Tuning a nanobody against a DUF4783 protein

The target is a DUF4783 domain-containing protein from Bacteroidota, possibly just one domain of it: MKQILTLLVVFFAYTAYSQNTEALISGLKNGSAAAVAKHFEANIELTLGKNSSAYSKQQAEAVLRNYFTKNSVKGFELKHQGTSPEGSKYLVGTLQTANGNFNTYAYGKAANGMFLVRELRIEE

The starting nanobody, numbered sequentially like the target, is: QVQLQESGGGLVQPGGSLRLSCAASGSISRILLMGWYRQAPGKQREPVAISTSGGRANYAEPVKGRFTISRDNAQNKVYLQMNSLKPEDTAVYYCWLVDFGLEGESWGQGTQVTVSS

A model of the two together, with the target as the first chain:
């Protein structure tokens, strides 16, 4: 009983963590500003091509939605990601769009099973 | 592979200053994140200061206001200016980077910083 509960807790933690990471990746892959913005901190630095600014979460979603409208997303290829024991987290990949393939990274922290993004950069 | 070489560590009295340097060489594509982690005896490695390619800096709470990260993208170098050093800053300091290429993150060998009377 005790060993089964221990295994279930470990398994659940791994599954929840992986799903939250995959949800952000899926949002990028599908060009869904709403899905991506669920991961934003209350204030986020958003760099889209040459334009970089700090936004509220809600403003960042709107700016990102407009960007995905202008750059129709075909997909996203994850290249690598990392997490430290104290919760810093990043991912790096390629956003595939109708206007080209753009280097993309997100940086922030893992907290409560969620990747909270402080910075998202899409470089044309 | 990317190689990282730290320098500038040493022994310093409380309240003193040190400047750490790190040079990256090897098969570098595009460095996205550069920074410093540290590991005190018996503790897990923790971030100290991280600089993005856009020039933003992120600091661990215990070092805010005392440490300043800067980077030289042309020479693939990162620096950590450490002021008002305290005994709890005693650790091995590791240079760290993330390159956009296929190699993921890279770590230096570490440089010892000891803050003691």
């Amino acid at each position: 009983m005790k060993q089964i509960l221990t295994l279930l807790v470990v398994f659940f933690a791994y599954t929840a963590y992986s799903q939250n990471t995959e949800a952000l990746i899926s949002g990028l892959k599908n060009g869904s500003a709403a899905a991506v913005a669920k991961h934003f901190e209350a204030n986020i630095e958003l760099t889209l091509g040459k334009n970089s600014s700090a936004y509220s979460k809600q403003q960042a979603e709107a700016v990102l939605r407009n960007y995905f409208t202008k750059n129709s997303v075909k997909g996203f290829e994850l290249k690598h990601q990392g997490t430290s024991p104290e919760g810093s987290k990043y991912l790096v990949g390629t956003l595939q769009t109708a206007n080209g393939n753009f280097n993309t990274y997100a940086y922030g922290k893992a907290a409560n099973g969620m990747f909270l993004v402080r910075e998202l950069r899409i470089e044309e | 592979q990317v190689q990282l070489q730290e320098s500038g560590g040493g022994l310093v009295q409380p309240g003193g200053s040190l400047r750490l340097s790190c040079a990256a060489s090897g098969s570098i594509s595009r460095i996205l994140l550069m920074g410093w982690y540290r590991q005190a005896p018996g503790k897990q490695r923790e971030p100290v200061a991280i600089s993005t390619s856009g020039g933003r800096a992120n600091y661990a709470e215990p070092v805010k206001g005392r440490f300043t990260i800067s980077r030289d993208n042309a020479q693939n170098k990162v620096y950590l200016q450490m002021n008002s050093l305290k005994p709890e800053d005693t650790a091995v300091y590791y240079c760290w980077l993330v390159d956009f290429g296929l190699e993921g993150e890279s770590w230096g060998q570490g440089t010892q910083v000891t803050v003691s009377s």

Every structure and outcome here is a computer prediction, not something measured at the bench.

Q: A colleague thinks Val98Ile, in the binder's CDR3 loop, weakens binding. Do the predictions agree?

A: No, predicted binding is comparable. Valine and isoleucine both rest against the target's Tyr90, and the extra carbon finds no new partner. The starting design remains the baseline.

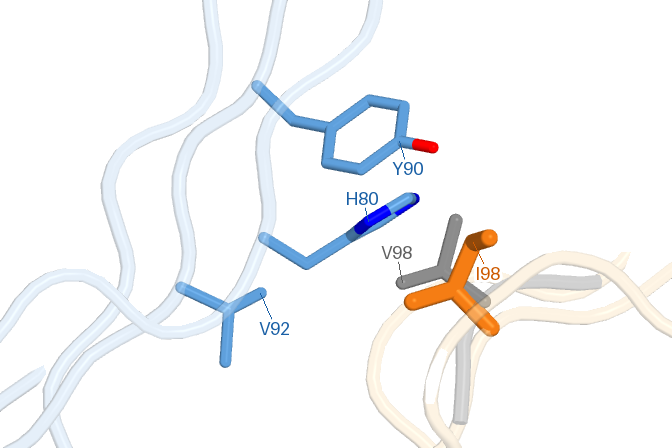
Val98Ile near target His80, Tyr90 and Val92, with the old side chain in gray, the new one in orange and target residues in blue. Only one of the repeated predictions is pictured each time, with dashes for its possible hydrogen bonds; the text goes by what most predictions agree on, which may be fewer bonds.

Q: Would Gly104Ile, also in CDR3, make binding worse or better?

A: Far better, as modelled. Glycine only grazes the target's His80, while isoleucine packs against Lys79, His80 and Val92, plausibly filling space that was empty. The binder also shifts: its Pro47 moves from target Glu86 to Pro85, its Ile50 leaves Tyr107 for Ser84 and Pro85, and its Asn58 loses a hydrogen bond to Arg118. This candidate becomes the baseline.

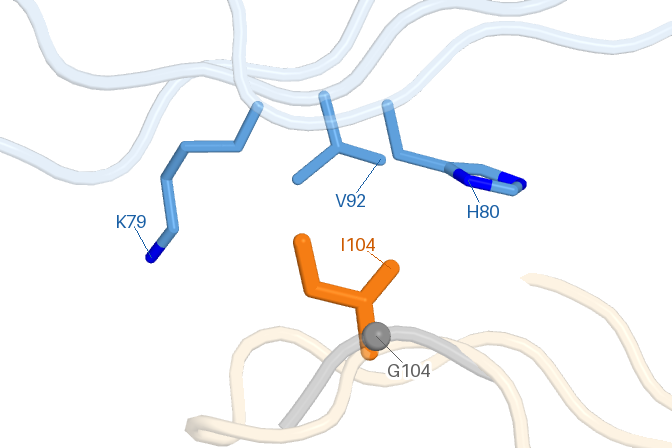
Gly104Ile with target Lys79, His80 and Val92, the old binder laid onto the new pose.

Q: Is Phe100Tyr in CDR3 an upgrade?

A: Yes, a predicted upgrade. The ring stays against the target's Val92, Asn103, Tyr105 and Glu123, though it loses touch with Thr104 and Arg121. Tyrosine adds a hydrogen bond to Glu123, a natural partner for a hydroxyl and the likely source of the gain. Tyr100 joins the baseline.

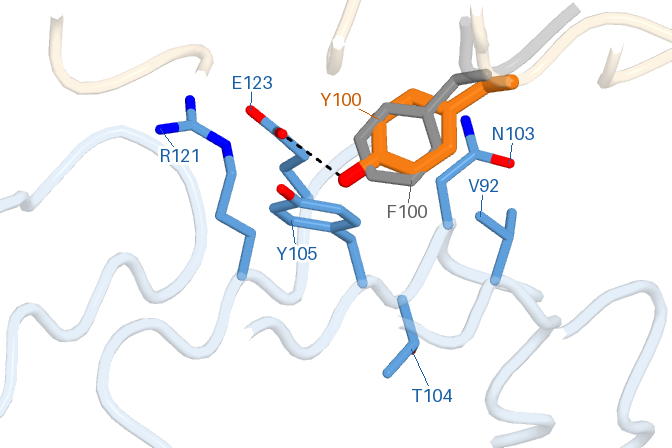
Phe100Tyr among target Val92, Asn103, Tyr105 and Glu123.

Q: Could you tell me whether Asp99Gln, next door, improves affinity?

A: Yes, predicted affinity improves. Neither side chain makes steady contact with the target, so local contacts don't explain why. Over in CDR2, binder Arg56 gains a salt bridge to target Glu45. Dropping a negative charge may help indirectly, but that is a guess. Gln99 is carried forward.

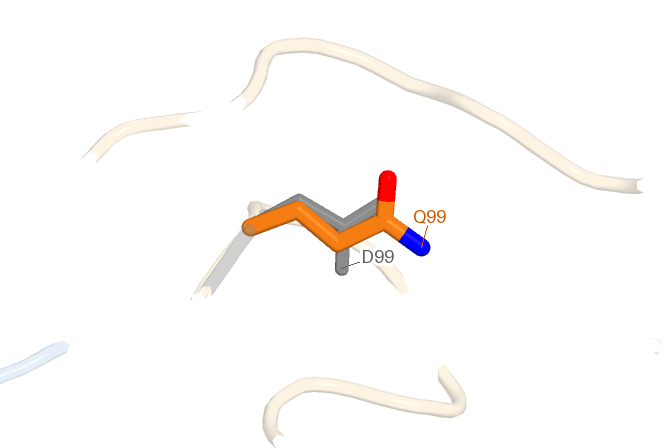
Asp99Gln, with no target residue close enough to draw.

Q: Is binding lost with Asn58Tyr in CDR2?

A: No, it's predicted to be preserved. Asparagine hydrogen-bonds to the target's Tyr107, whereas tyrosine packs against that ring and hydrogen-bonds to Arg118. It looks like an even trade, and the baseline keeps Asn58.

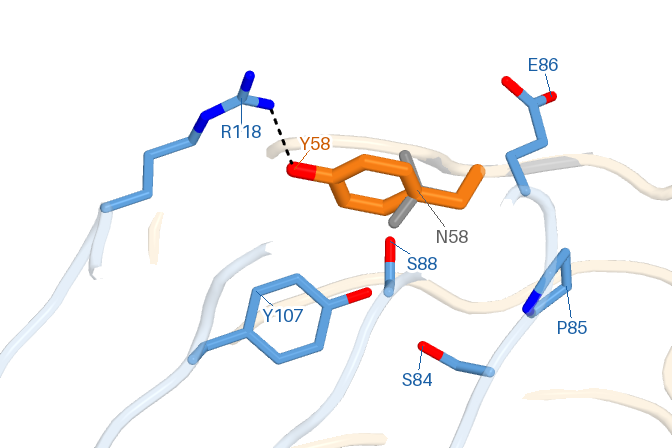
Asn58Tyr near target Tyr107 and Arg118.

Q: Do Arg30Gln in CDR1 and Gly54Tyr in CDR2 together make the binder stickier?

A: Yes, it's predicted to be stickier. Arg30 forms a salt bridge with the target's Glu123 but sits near the like-charged Arg121. Neutral glutamine hydrogen-bonds to Glu123 without that repulsion. Gly54 has no lasting contact, while tyrosine lies against target Glu45, Glu119 and Arg121, hydrogen-bonds to Thr47 and its backbone, and uses its own backbone to bond to Glu119.

Other binder residues respond. Thr52 gains a hydrogen bond to target Glu119, Ser53 gains one to Arg121, and Leu33 packs against Tyr105, although Arg56 loses its bridge to Glu45. The credit can't be split between the substitutions, and both enter the baseline.

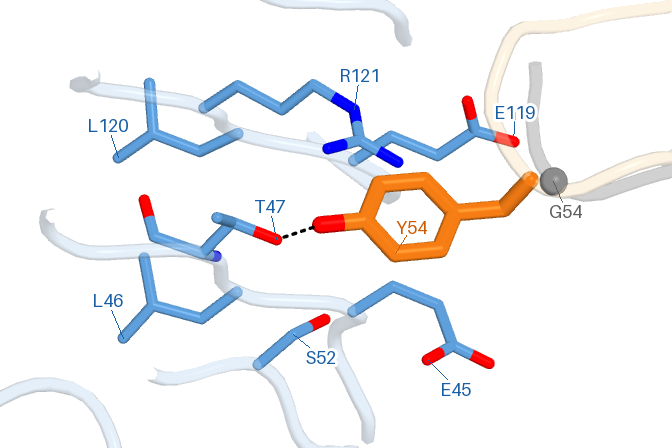
Gly54Tyr with target Glu45, Thr47, Glu119 and Arg121.

Q: My colleague expects Ile104Val in CDR3 to bind more poorly than the baseline. Is that the prediction?

A: Yes, and by a wide margin. Valine still touches the target's Lys79, His80 and Val92, so its partners alone don't explain the drop. Across the interface, binder Thr52, Ser53 and Tyr54 lose hydrogen bonds to target Glu119, Arg121 and Thr47, respectively. Perhaps isoleucine's extra bulk helps seat the whole binder. Ile104 stays.

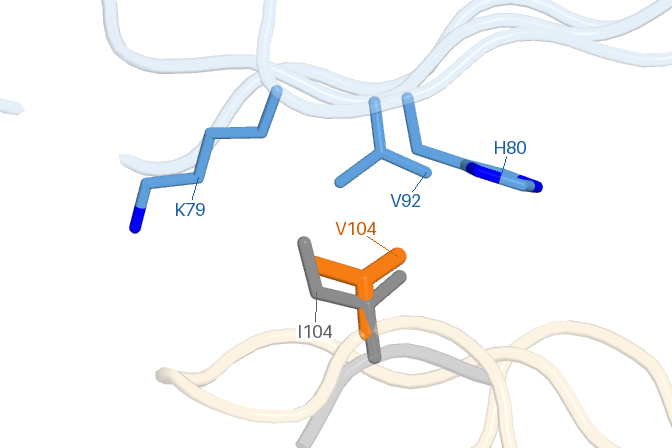
Ile104Val beside target Lys79, His80 and Val92.

Q: Hypothetically, would Leu32Pro in CDR1 plus Thr52Ile in CDR2 hurt or help?

A: They are predicted to hurt badly, and no reliable binding pose emerges. In the baseline, Leu32 packs against the target's Tyr105, while Thr52 touches Tyr107 and hydrogen-bonds to Glu119. Proline could distort its loop, and isoleucine lacks threonine's hydroxyl. Either or both may be responsible, and neither is kept.

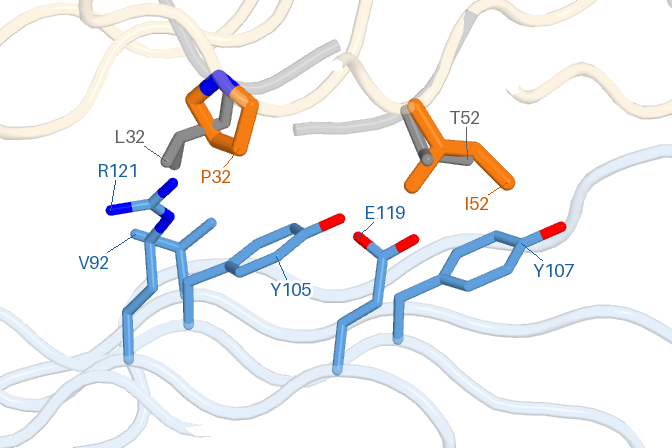
Leu32Pro and Thr52Ile near target Tyr105, Tyr107 and Glu119, the candidate laid onto the baseline's pose.

Q: On the current baseline, is Asn58Tyr in CDR2 an upgrade?

A: No, more of a predicted sidegrade. Asn58 now touches the target's Pro85 and hydrogen-bonds to its backbone, as well as to Ser88 and Tyr107. Tyrosine exchanges these for packing against Glu86 and Tyr107 and a hydrogen bond to Arg118. Binder Tyr59 also gains a backbone hydrogen bond to Glu86, and binder Glu61 no longer sits near that like charge. The changes seem to cancel, so Asn58 remains.

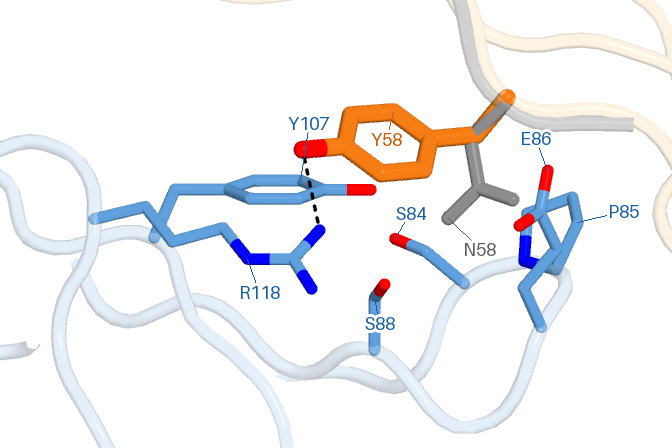
Asn58Tyr among target Pro85, Glu86, Ser88, Tyr107 and Arg118.

Q: I'd like to know whether Thr52Lys in CDR2 improves affinity. Does it?

A: No, computed affinity drops. Lysine keeps contact with the target's Tyr107 but loses the hydrogen bond to Glu119, and forms no salt bridge despite its opposite charge. Binder Ser53 switches from Arg121 to Glu119, and Tyr54 loses its hydrogen bond to Thr47 and its packing against Arg121. The long side chain seems to unsettle its neighbors. The baseline holds.

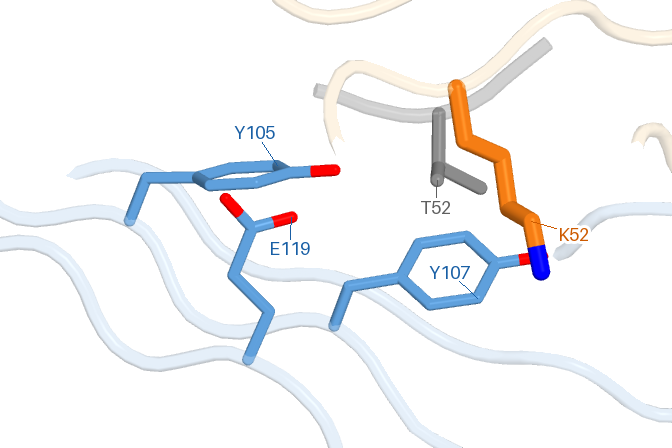
Thr52Lys near target Tyr105, Tyr107 and Glu119.

Q: Is binding lost with Tyr59Met in CDR2 plus Glu105Leu in CDR3?

A: Yes, predicted binding declines sharply. Local contacts say little about why: either residue at 59 only brushes the target's Pro85 and Glu86, and either at 105 packs against His80. Elsewhere, binder Thr52 lets go of Tyr107 and Glu119, and Ser53 of Arg121. New polar contacts from binder Gln30, Tyr54 and Arg56 apparently don't compensate. Neither substitution can be singled out, and both are dropped.

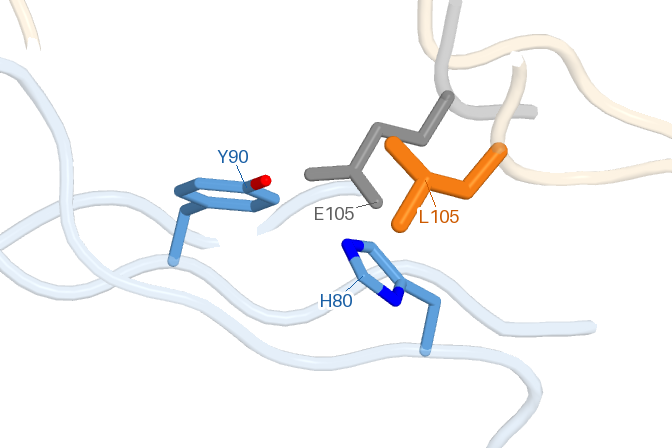
Glu105Leu with target His80 and Tyr90.

Q: Do Thr52Trp in CDR2 and Gln99Trp in CDR3 make the binder stickier?

A: No, the model has it far less sticky. Trp52 packs against the target's Tyr90, Tyr105 and Tyr107 but gives up the hydrogen bond to Glu119. Gln99 just skims target Val92, and Trp99 finds no steady partner. The pose shifts, bringing binder Ser53 and Tyr54 into new contacts with Tyr105 while pulling Leu33 off it, Gln30 off Glu123 and Ile50 off Ser84. The added bulk may be displacing the binder, though either tryptophan could contribute. The baseline is unchanged.

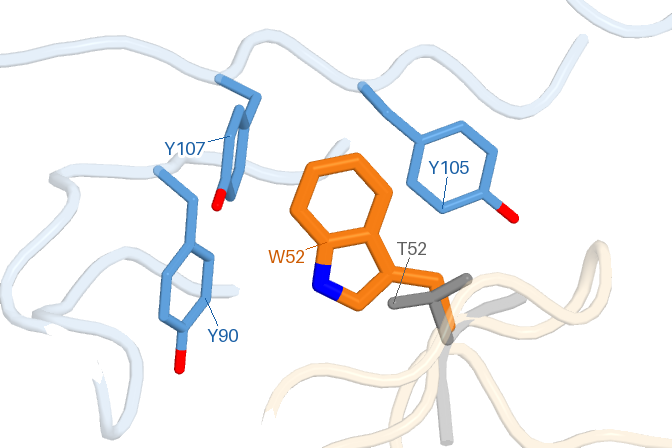
Thr52Trp with target Tyr90, Tyr105 and Tyr107, the old binder laid onto the new pose.

Q: A colleague suspects that Leu33Asp in CDR1 with Tyr100Ile in CDR3 weakens binding. What does the model say?

A: It predicts much weaker binding and cannot place the binder with confidence. Leu33 normally lies against the target's Tyr90 and Tyr105, an aromatic surface unlikely to welcome a charged aspartate. Isoleucine at 100 has neither tyrosine's flat ring nor a hydroxyl for target Glu123. Both are plausible causes, and neither is adopted.

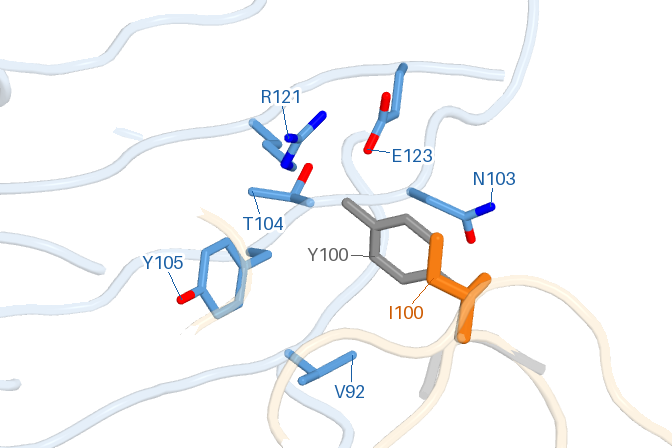
Tyr100Ile near target Val92, Asn103, Tyr105 and Glu123, the candidate laid onto the baseline's pose.

Q: Would Thr52Leu in CDR2 be worse or better for binding?

A: Worse, by prediction. Like lysine, leucine keeps the target's Tyr107 and loses the hydrogen bond to Glu119, and binder Ser53 again swaps Arg121 for Glu119. Binder Tyr54 stops packing against Glu119 and Arg121, and picks up a hydrogen bond to the target's Ser52. Since charged and greasy replacements both fall short, threonine's small size, its hydroxyl or both probably matter. Thr52 stays.

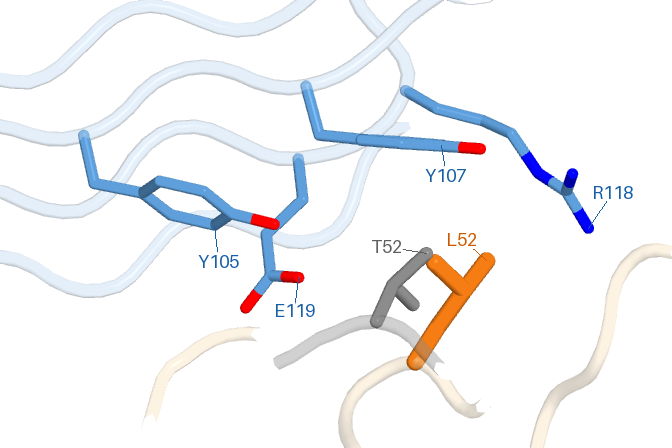
Thr52Leu beside target Tyr107 and Glu119.

Q: Is Tyr100Arg in CDR3 an upgrade?

A: No, it's a steep predicted downgrade, with no trustworthy pose. The baseline's tyrosine lies across the target's Val92, Asn103, Thr104 and Tyr105 and hydrogen-bonds to Glu123. Arginine could in principle pair with that glutamate, but it replaces a rigid ring with a flexible, positive chain near target Arg121. The site appears to prefer an aromatic residue, and Tyr100 is retained.

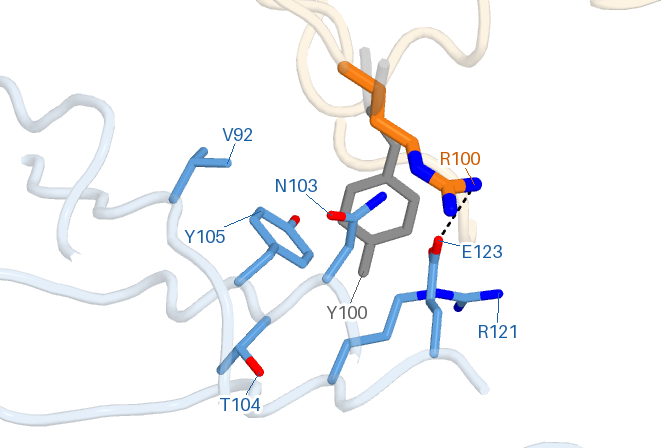
Tyr100Arg near target Val92, Tyr105, Arg121 and Glu123, the candidate laid onto the baseline's pose.

Q: Can you tell me whether Asn58Asp in CDR2 improves affinity?

A: No, predicted affinity is steady. Aspartate keeps hydrogen bonds to the target's Ser88 and Tyr107 and packs against the latter, while losing asparagine's contacts with Pro85. The position seems to tolerate different chemistries, and the baseline keeps Asn58.

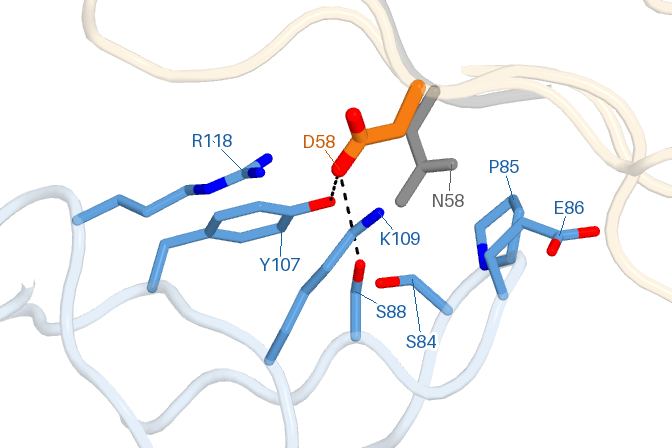
Asn58Asp with target Pro85, Ser88 and Tyr107.

The best design overall carries Arg30Gln, Gly54Tyr, Asp99Gln, Phe100Tyr and Gly104Ile. It is predicted to bind far better than the start, with a confidently modelled interface. Its sequence is: QVQLQESGGGLVQPGGSLRLSCAASGSISQILLMGWYRQAPGKQREPVAISTSYGRANYAEPVKGRFTISRDNAQNKVYLQMNSLKPEDTAVYYCWLVQYGLEIESWGQGTQVTVSS

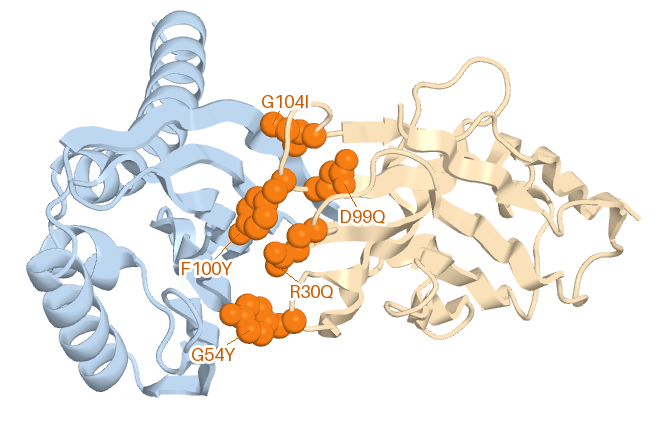
The whole final complex, with the target in pale blue, the binder in pale orange and side chains that differ from the start as orange spheres.

So what does this target want? In CDR3, the predictions favor isoleucine at binder position 104, against target Lys79, His80 and Val92, where glycine and even valine do far worse. At 100 they favor an aromatic ring over target Val92, Asn103 and Tyr105, preferably tyrosine for its bond to Glu123. Glutamine beats aspartate at 99, for unclear reasons. Binder Leu32, Leu33, Trp96 and Val98 supply hydrophobic cover for the target's Tyr90 and Tyr105.

In CDR2, they favor a small hydroxyl-bearing residue at 52, with Thr52 and Ser53 bonding to target Glu119 and Arg121. Tyr54, reaching target Thr47, and neutral Gln30, facing Glu123, are favored as a pair. There is more freedom at 58, where asparagine, aspartate and tyrosine fare alike, and at 98, where isoleucine matches valine.

The predictions argue against shrinking position 104, putting arginine at 100, or placing long or bulky side chains at 52. Proline at 32, aspartate at 33, methionine at 59, tryptophan at 99, isoleucine at 100 and leucine at 105 also call for caution, though each appears only alongside another substitution.